Target, phosphoribosylglycinamide formyltransferase from Microbacteriaceae: MDPWHPLVERVRAVCLELPEAVEVEAWGRPTFRAAKPIFVHVSASMERPLSIVLKTDPVEHLALVQDDRFFGPPYYDRDHWVGVDLDRPETDWALIAELIETSYRQVANRRQLTALDAMRPEHAGP

Starting antibody Fv, with VH and VL each numbered sequentially: VH: EVQLVESGGGLVQPGGSLRLSCAASGFDFDDSSIHWVRQAPGKGLEWVAYINPSSSRTYYADSVKGRFTISADTSKNTAYLQMNSLRAEDTAVYYCARFEFDYDEEDVVRFYWGQGTLVTVSS VL: DIQMTQSPSSLSASVGDRVTITCRASQSFEIKVAWYQQKPGKAPKLLIYSDDKLESGVPSRFSGSRSGTDFTLTISSLQPEDFATYYCQQESIYPNHTFGQGTKVEIK

This is the structural model for those sequences.
Amino acid sequence: MDPWHPLVERVRAVCLELPEAVEVEAWGRPTFRAAKPIFVHVSASMERPLSIVLKTDPVEHLALVQDDRFFGPPYYDRDHWVGVDLDRPETDWALIAELIETSYRQVANRRQLTALDAMRPEHAGP
Amino acid sequence: EVQLVESGGGLVQPGGSLRLSCAASGFDFDDSSIHWVRQAPGKGLEWVAYINPSSSRTYYADSVKGRFTISADTSKNTAYLQMNSLRAEDTAVYYCARFEFDYDEEDVVRFYWGQGTLVTVSS
Amino acid sequence: DIQMTQSPSSLSASVGDRVTITCRASQSFEIKVAWYQQKPGKAPKLLIYSDDKLESGVPSRFSGSRSGTDFTLTISSLQPEDFATYYCQQESIYPNHTFGQGTKVEIK
Repeated sequence: MDPWHPLVERVRAVCLELPEAVEVEAWGRPTFRAAKPIFVHVSASMERPLSIVLKTDPVEHLALVQDDRFFGPPYYDRDHWVGVDLDRPETDWALIAELIETSYRQVANRRQLTALDAMRPEHAGP
Repeated sequence: EVQLVESGGGLVQPGGSLRLSCAASGFDFDDSSIHWVRQAPGKGLEWVAYINPSSSRTYYADSVKGRFTISADTSKNTAYLQMNSLRAEDTAVYYCARFEFDYDEEDVVRFYWGQGTLVTVSS
Repeated sequence: DIQMTQSPSSLSASVGDRVTITCRASQSFEIKVAWYQQKPGKAPKLLIYSDDKLESGVPSRFSGSRSGTDFTLTISSLQPEDFATYYCQQESIYPNHTFGQGTKVEIK
């Protein structure tokens, strides 16, 4: 897998805008971490080399794994992690960005979440 | 202490069926992956099957796909290998194994093995 | 699948000899290697995991290393209890963890 592939670069751009996000290589692949905990891992499957793995909202997890855009990666598919194949013509990047942010929110600490909320004026609405 | 105890091996005729069990203790069964690995007499080790007990996700070696089914019962901390349409070349000691993997660390991928159970497929 | 090519298939050695066993992987990124010892009638025993980490209770004469796609198990001074068959196994995020064909270490 090419870490400079345009799809991977697009994921990197979304991930690194999040508070304290850093890129760390693991198992030869990029991971994106809220300082320590992973919220995105690039490439979860030999069959889907241009995929990412991310942690889903527990309420939504079962529905997501029924959708053929998503898959259960080996070893990761416990604790509400799913793979999503980015190399599909129907890839919705607004959805991908939302899923990345949802994953971040599930691993981030309170200070990081406060910083993220400050970046999101629509969350300040009420 | 991680422990894996296989059972259910025995003598069976070609075309027959047999179900192996792997009773697990000393780790969180729901939070682990269980594998079956076999070794034919005088031969090397061959990976056979994988299950994630909590999600029921499975993978199989091509040599057994369609004939073998791995499953798990998390209430009993037990994995199973249902072997159908058995052939002489399936004769082997069958081991179950627990694999520990952590994506967060570049570290530590280890297999913990049972003692094995012998399956003999002979007319 | 990731192929593991192990060599030699057998070797003869004397107590006190340095023994080296090699596995070559069909690809080197995304994997590490474990090494096992197996004696007749027994389950494989883990010696080394993650290329070079010694399993608890394993003597320090066993060591592992890697160079590119080549992974090596070394026994620095062979002991009588080390006559056995040795296997490498690839460790990866993919569940089909394939094995090398084995190396039988025999007494000269």

All structures and binding effects here come from computation, not experiment.

## Step 1

Q: Should I expect F to M at VH position 99 to leave binding intact, or change it?

A: Expect a change, much for the worse. VH F99 rests against target Y75, a contact that flexible methionine probably makes less well than a flat ring. The variant cannot be placed reliably on the target, and the starting design remains the parent sequence.

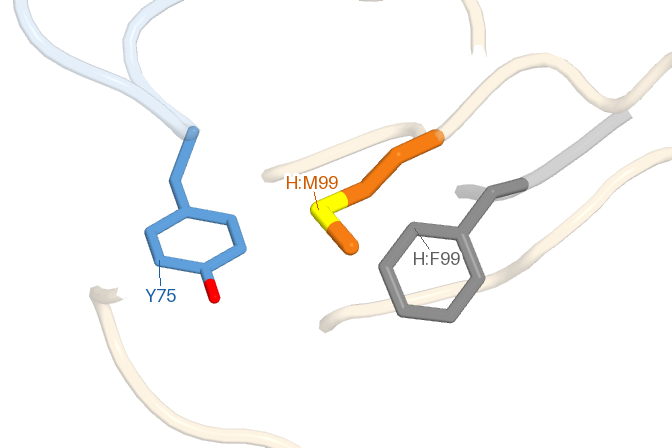
F to M at VH position 99 beside target Y75, with the old side chain gray, the new one orange and the target blue. The close-ups each come from a single predicted structure, whose polar contacts are dashed; the discussion ignores those that don't recur across predictions.

## Step 2

Q: What is your best estimate: does F to Y at VH position 101 strengthen, weaken or preserve binding?

A: It weakens it greatly, by this estimate. VH F101 lies against target W27 and Y75. An added hydroxyl may be hard to accommodate among these rings, though there is no dependable model to confirm it. Phenylalanine stays.

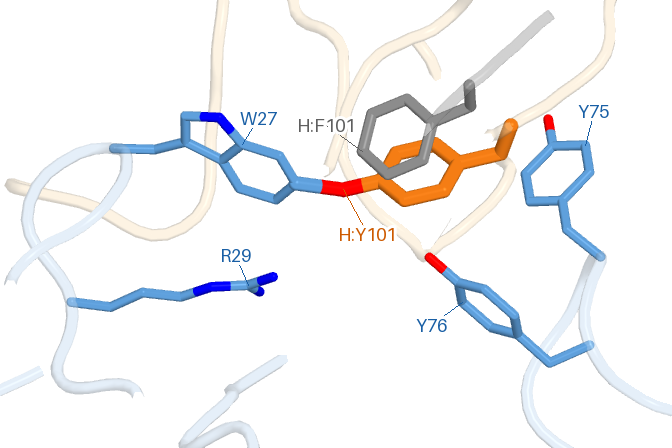
F to Y at VH position 101, with target W27, R29, Y75 and Y76.

## Step 3

Q: Do Y to F at VL position 94 and H to F at VL position 97 together compromise binding?

A: Yes, predicted binding is badly compromised. VL Y94 touches target S45 and M46, while VL H97 packs against and hydrogen-bonds to target Y75. Both substitutions remove polar groups, but the variant's placement is uncertain and this step cannot divide the blame. Neither is kept.

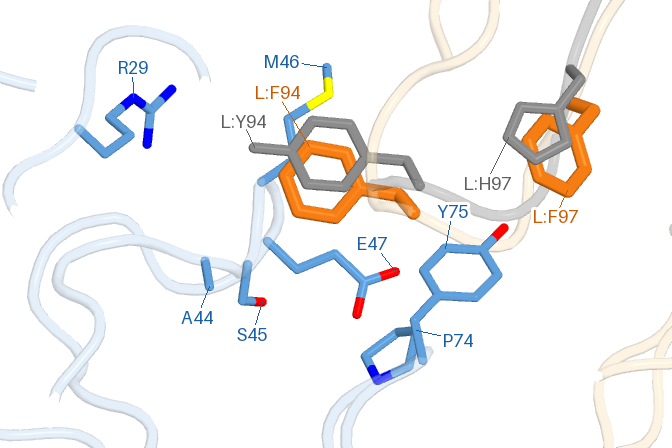
Y to F at VL position 94 and H to F at VL position 97, near target S45, M46 and Y75.

## Step 4

Q: Might N to R at VH position 52, with P to N at VL position 95, make this a weaker binder?

A: Yes, a far weaker one in the prediction. VH N52 hydrogen-bonds to target D77, and VL P95 sits against target P74 and Y75. No convincing complex emerges: arginine may be too long despite its suitable charge, or losing proline may loosen the loop. The parent sequence stands.

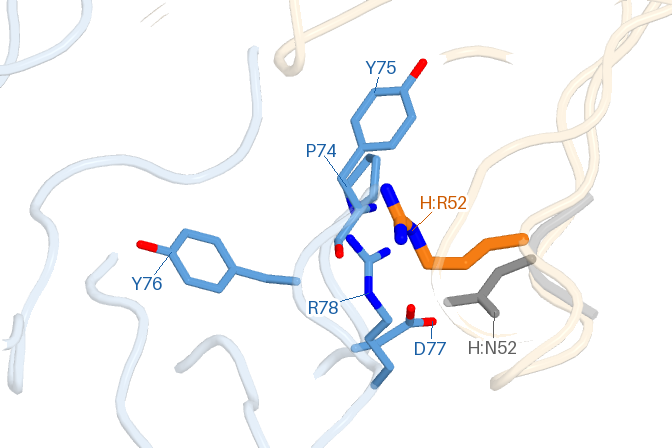
N to R at VH position 52, overlaid on the parent's pose, with target P74 through R78.

## Step 5

Q: Could you say whether Y to F at VL position 94, alone, is favourable for binding?

A: No, it is predicted to be highly unfavourable. Losing just the hydroxyl leaves no trustworthy bound structure, which the tyrosine's packing against target S45 and M46 does not explain. Tyrosine is retained.

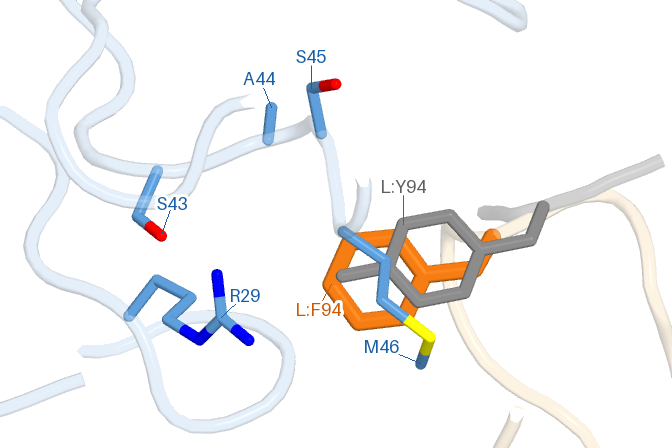
Y to F at VL position 94, near target R29, S45 and M46.

## Step 6

Q: Do Y to I at VH position 103 and N to S at VL position 96 leave the target bound more firmly?

A: Yes, more firmly, as modelled. VH Y103 contacts target H41 and Y76, whereas isoleucine keeps only Y76, so a smaller hydrophobic group may fit more comfortably. VL position 96 has no consistent target contact before or after, but could influence loop shape. Neither can be credited alone, and both enter the parent sequence.

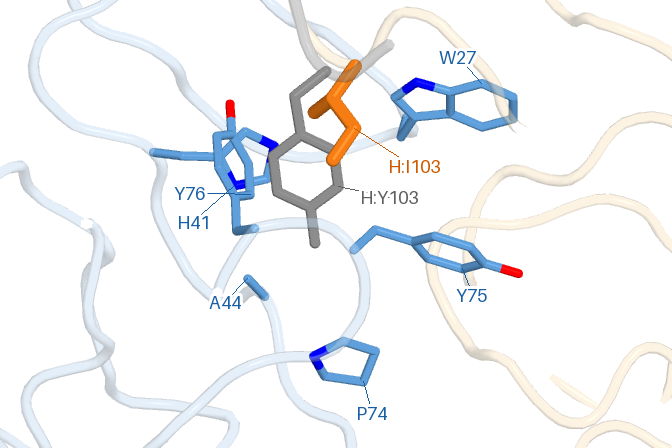
Y to I at VH position 103, near target H41 and Y76.

## Step 7

Q: Should I expect S to T at VH position 33, with F to Y at VH position 101, to change binding?

A: Yes, expect it to be much worse. VH S33 and F101 both adjoin target Y75, where extra atoms may cause crowding, although the variant's pose is unresolved. The tyrosine already fares badly alone in step 2, so threonine's effect is unknown. Both are dropped.

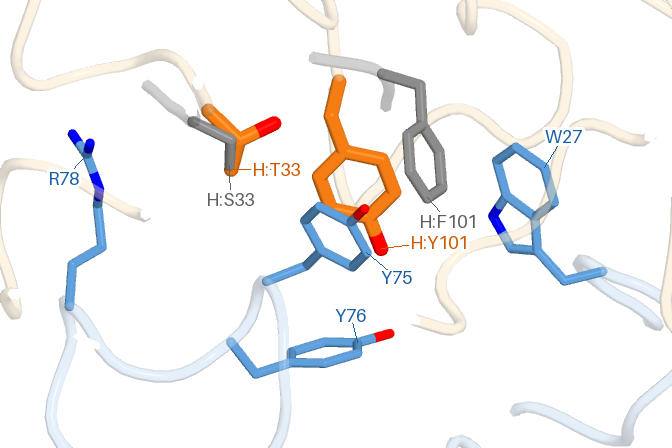
S to T at VH position 33 and F to Y at VH position 101, with target W27, Y75, Y76 and R78.

## Step 8

Q: Would you estimate that F to L at VH position 99, with F to N at VH position 101, strengthens, weakens or preserves binding?

A: It weakens it sharply, by this estimate. Two rings that pack against target Y75 disappear, and no reliable pose remains. This fits a need for aromatic surface there, without separating the substitutions. The parent sequence is unchanged.

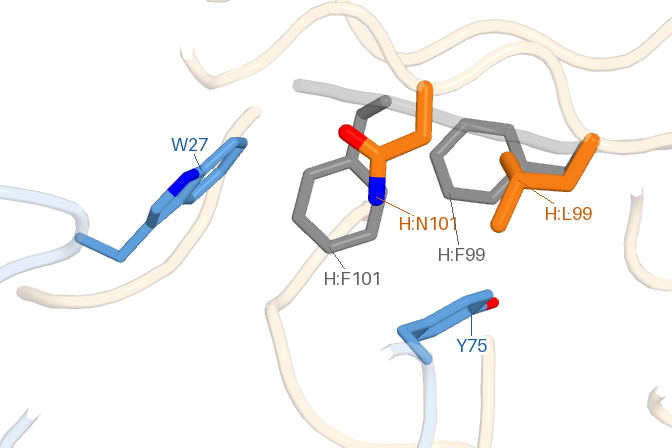
F to L at VH position 99 and F to N at VH position 101, overlaid on the parent's pose, with target W27 and Y75.

## Step 9

Q: Does I to L at VL position 93 compromise binding?

A: It doesn't; it strengthens predicted binding. Isoleucine touches target W27 and A44, while leucine touches W27 and Y76, suggesting that branching farther from the backbone suits these rings. Elsewhere, VH D31 gains packing with target R78, and VH D104 with target P37. VH F101 loses its contact with target W27, and VL Y94 a hydrogen bond to target R29. Leucine is carried forward.

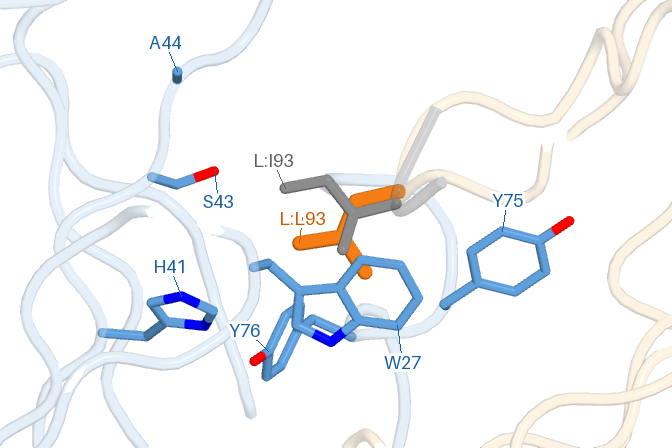
I to L at VL position 93, near target W27, A44 and Y76.

## Step 10

Q: Might L to F at VL position 93, with H to F at VL position 97, make this a weaker binder?

A: Yes, it is computed to be much weaker. Phenylalanine may overfill the space VL L93 occupies by target W27 and Y76, and it cannot reproduce the hydrogen bond from VL H97 to target Y75. Either could be responsible, and the modelled complex is too uncertain to tell. Neither is adopted.

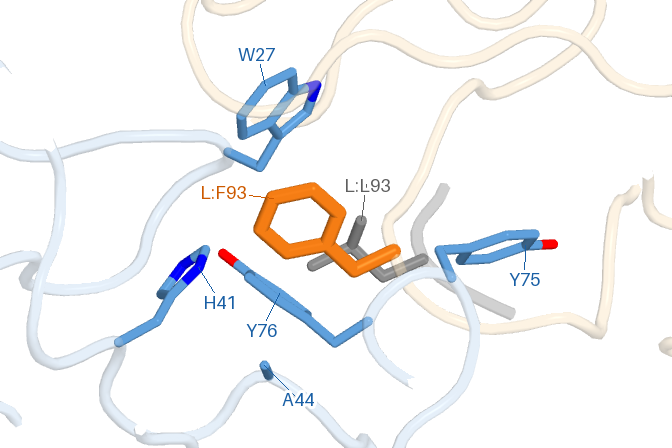
L to F at VL position 93, near target W27, Y75 and Y76.

## Step 11

Q: Is L to S at VL position 93 a favourable change for binding?

A: No, the prediction is strongly unfavourable. Small, polar serine presumably cannot replace leucine's hydrophobic contact with target W27 and Y76, and the variant finds no clear pose. Leucine stays.

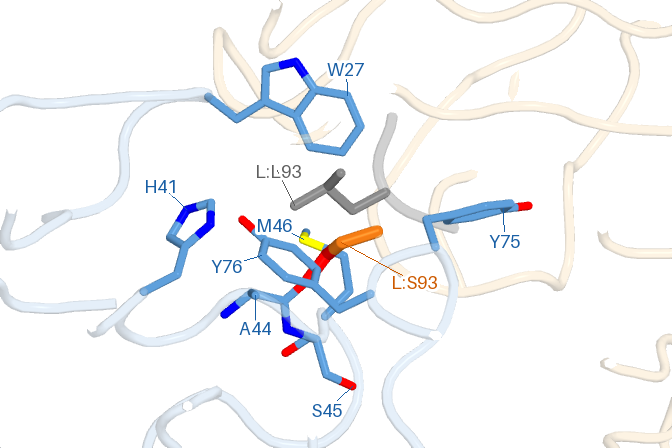
L to S at VL position 93, near target W27, A44 and Y76.

## Step 12

Q: With E to I at VL position 91, is the target held more firmly than by the parent sequence?

A: Yes, more firmly, according to the model. Either residue only grazes target W27, so direct contact does not explain the gain. Removing a charge may help nearby loops settle: VH D31 gains a backbone hydrogen bond to target R78, and VH Y59 now packs against target E47. Isoleucine joins the parent sequence.

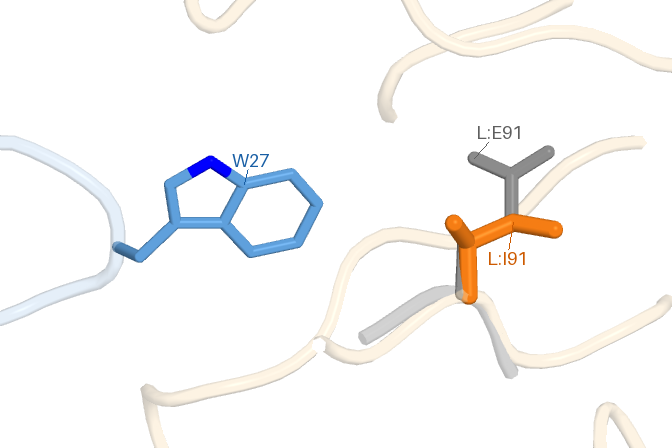
E to I at VL position 91, with target W27.

## Step 13

Q: Should I expect D to W at VH position 104, with P to V at VL position 95, to leave binding intact?

A: No, expect a large change for the worse. VH D104 touches target P37 and makes backbone-mediated hydrogen bonds with target R33 and I38. Tryptophan trades these for packing against I38 and W81. VL V95 keeps proline's contact with target P74 and adds Y75. Among other shifts, VH F101 loses its backbone hydrogen bond to target R78. The lost bonds may outweigh the new packing, though neither substitution is tested alone. Both are discarded.

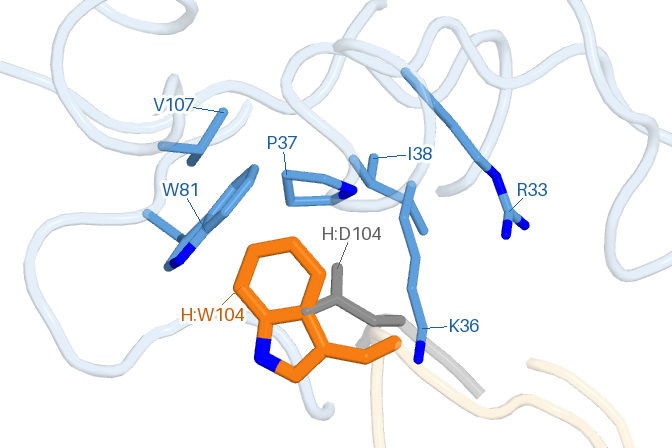
D to W at VH position 104, near target R33, P37, I38 and W81.

## Step 14

Q: By your estimate, does N to V at VH position 52, with I to F at VH position 103, strengthen, weaken or preserve binding?

A: It weakens predicted binding substantially. VH N52 hydrogen-bonds to both the side chain and backbone of target D77, which valine scarcely reaches. VH F103 keeps isoleucine's contacts with target I38, Y76 and W81 and adds H41. Hydrogen bonds from VH H35 to target Y75 and from VH D31 to target R78 also disappear. Lost polar contacts, added bulk or both may be responsible, and the parent sequence stands.

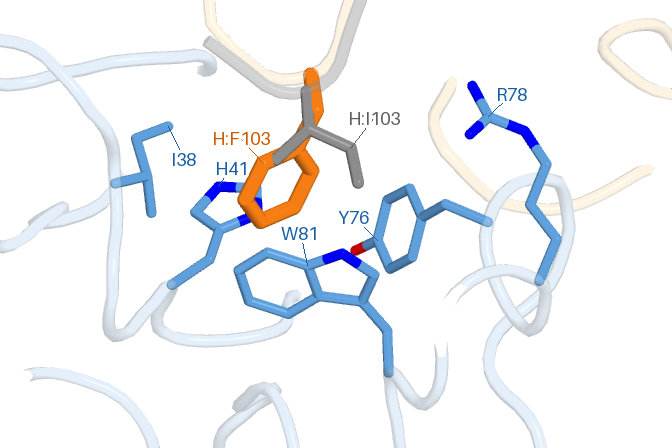
I to F at VH position 103, near target I38, H41, Y76 and W81.

## The best design and what the target favours

The best variant ranks far above the start in predicted binding and carries VH I103 with VL I91, L93 and S96: VH: EVQLVESGGGLVQPGGSLRLSCAASGFDFDDSSIHWVRQAPGKGLEWVAYINPSSSRTYYADSVKGRFTISADTSKNTAYLQMNSLRAEDTAVYYCARFEFDIDEEDVVRFYWGQGTLVTVSS VL: DIQMTQSPSSLSASVGDRVTITCRASQSFEIKVAWYQQKPGKAPKLLIYSDDKLESGVPSRFSGSRSGTDFTLTISSLQPEDFATYYCQQISLYPSHTFGQGTKVEIK

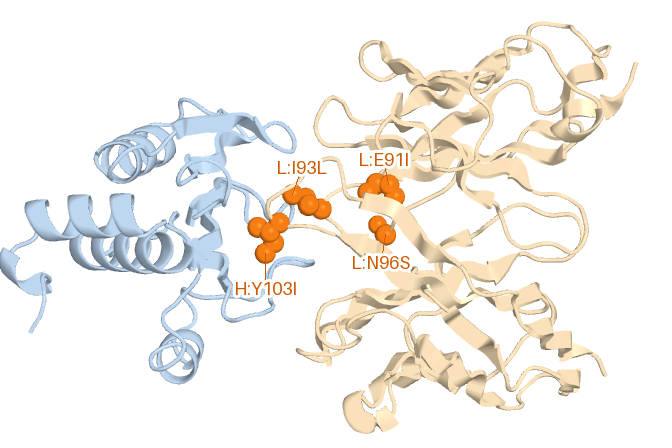
The final complex, with the target pale blue, the binder pale orange and side chains that differ from the start as orange spheres.

The predictions favour surrounding target Y75 with phenylalanines at VH positions 99 and 101 and hydrogen-bonding histidines at VH position 35 and VL position 97. Beside this core, target D77 takes polar partners in VH N52, S55 and R57, and target R78 pairs with acidic VH D31.

They also favour medium-sized aliphatic side chains: VL L93 against target W27 and Y76, VL I91 nearby and, less certainly, VH I103 against target I38, Y76 and W81.

The clearest things to avoid are methionine at VH position 99, an added hydroxyl at VH position 101, a missing one at VL position 94, and serine at VL position 93. The paired substitutions also suggest keeping the hydrogen bonds of VH N52 and D104 rather than trading them for more hydrophobic surface.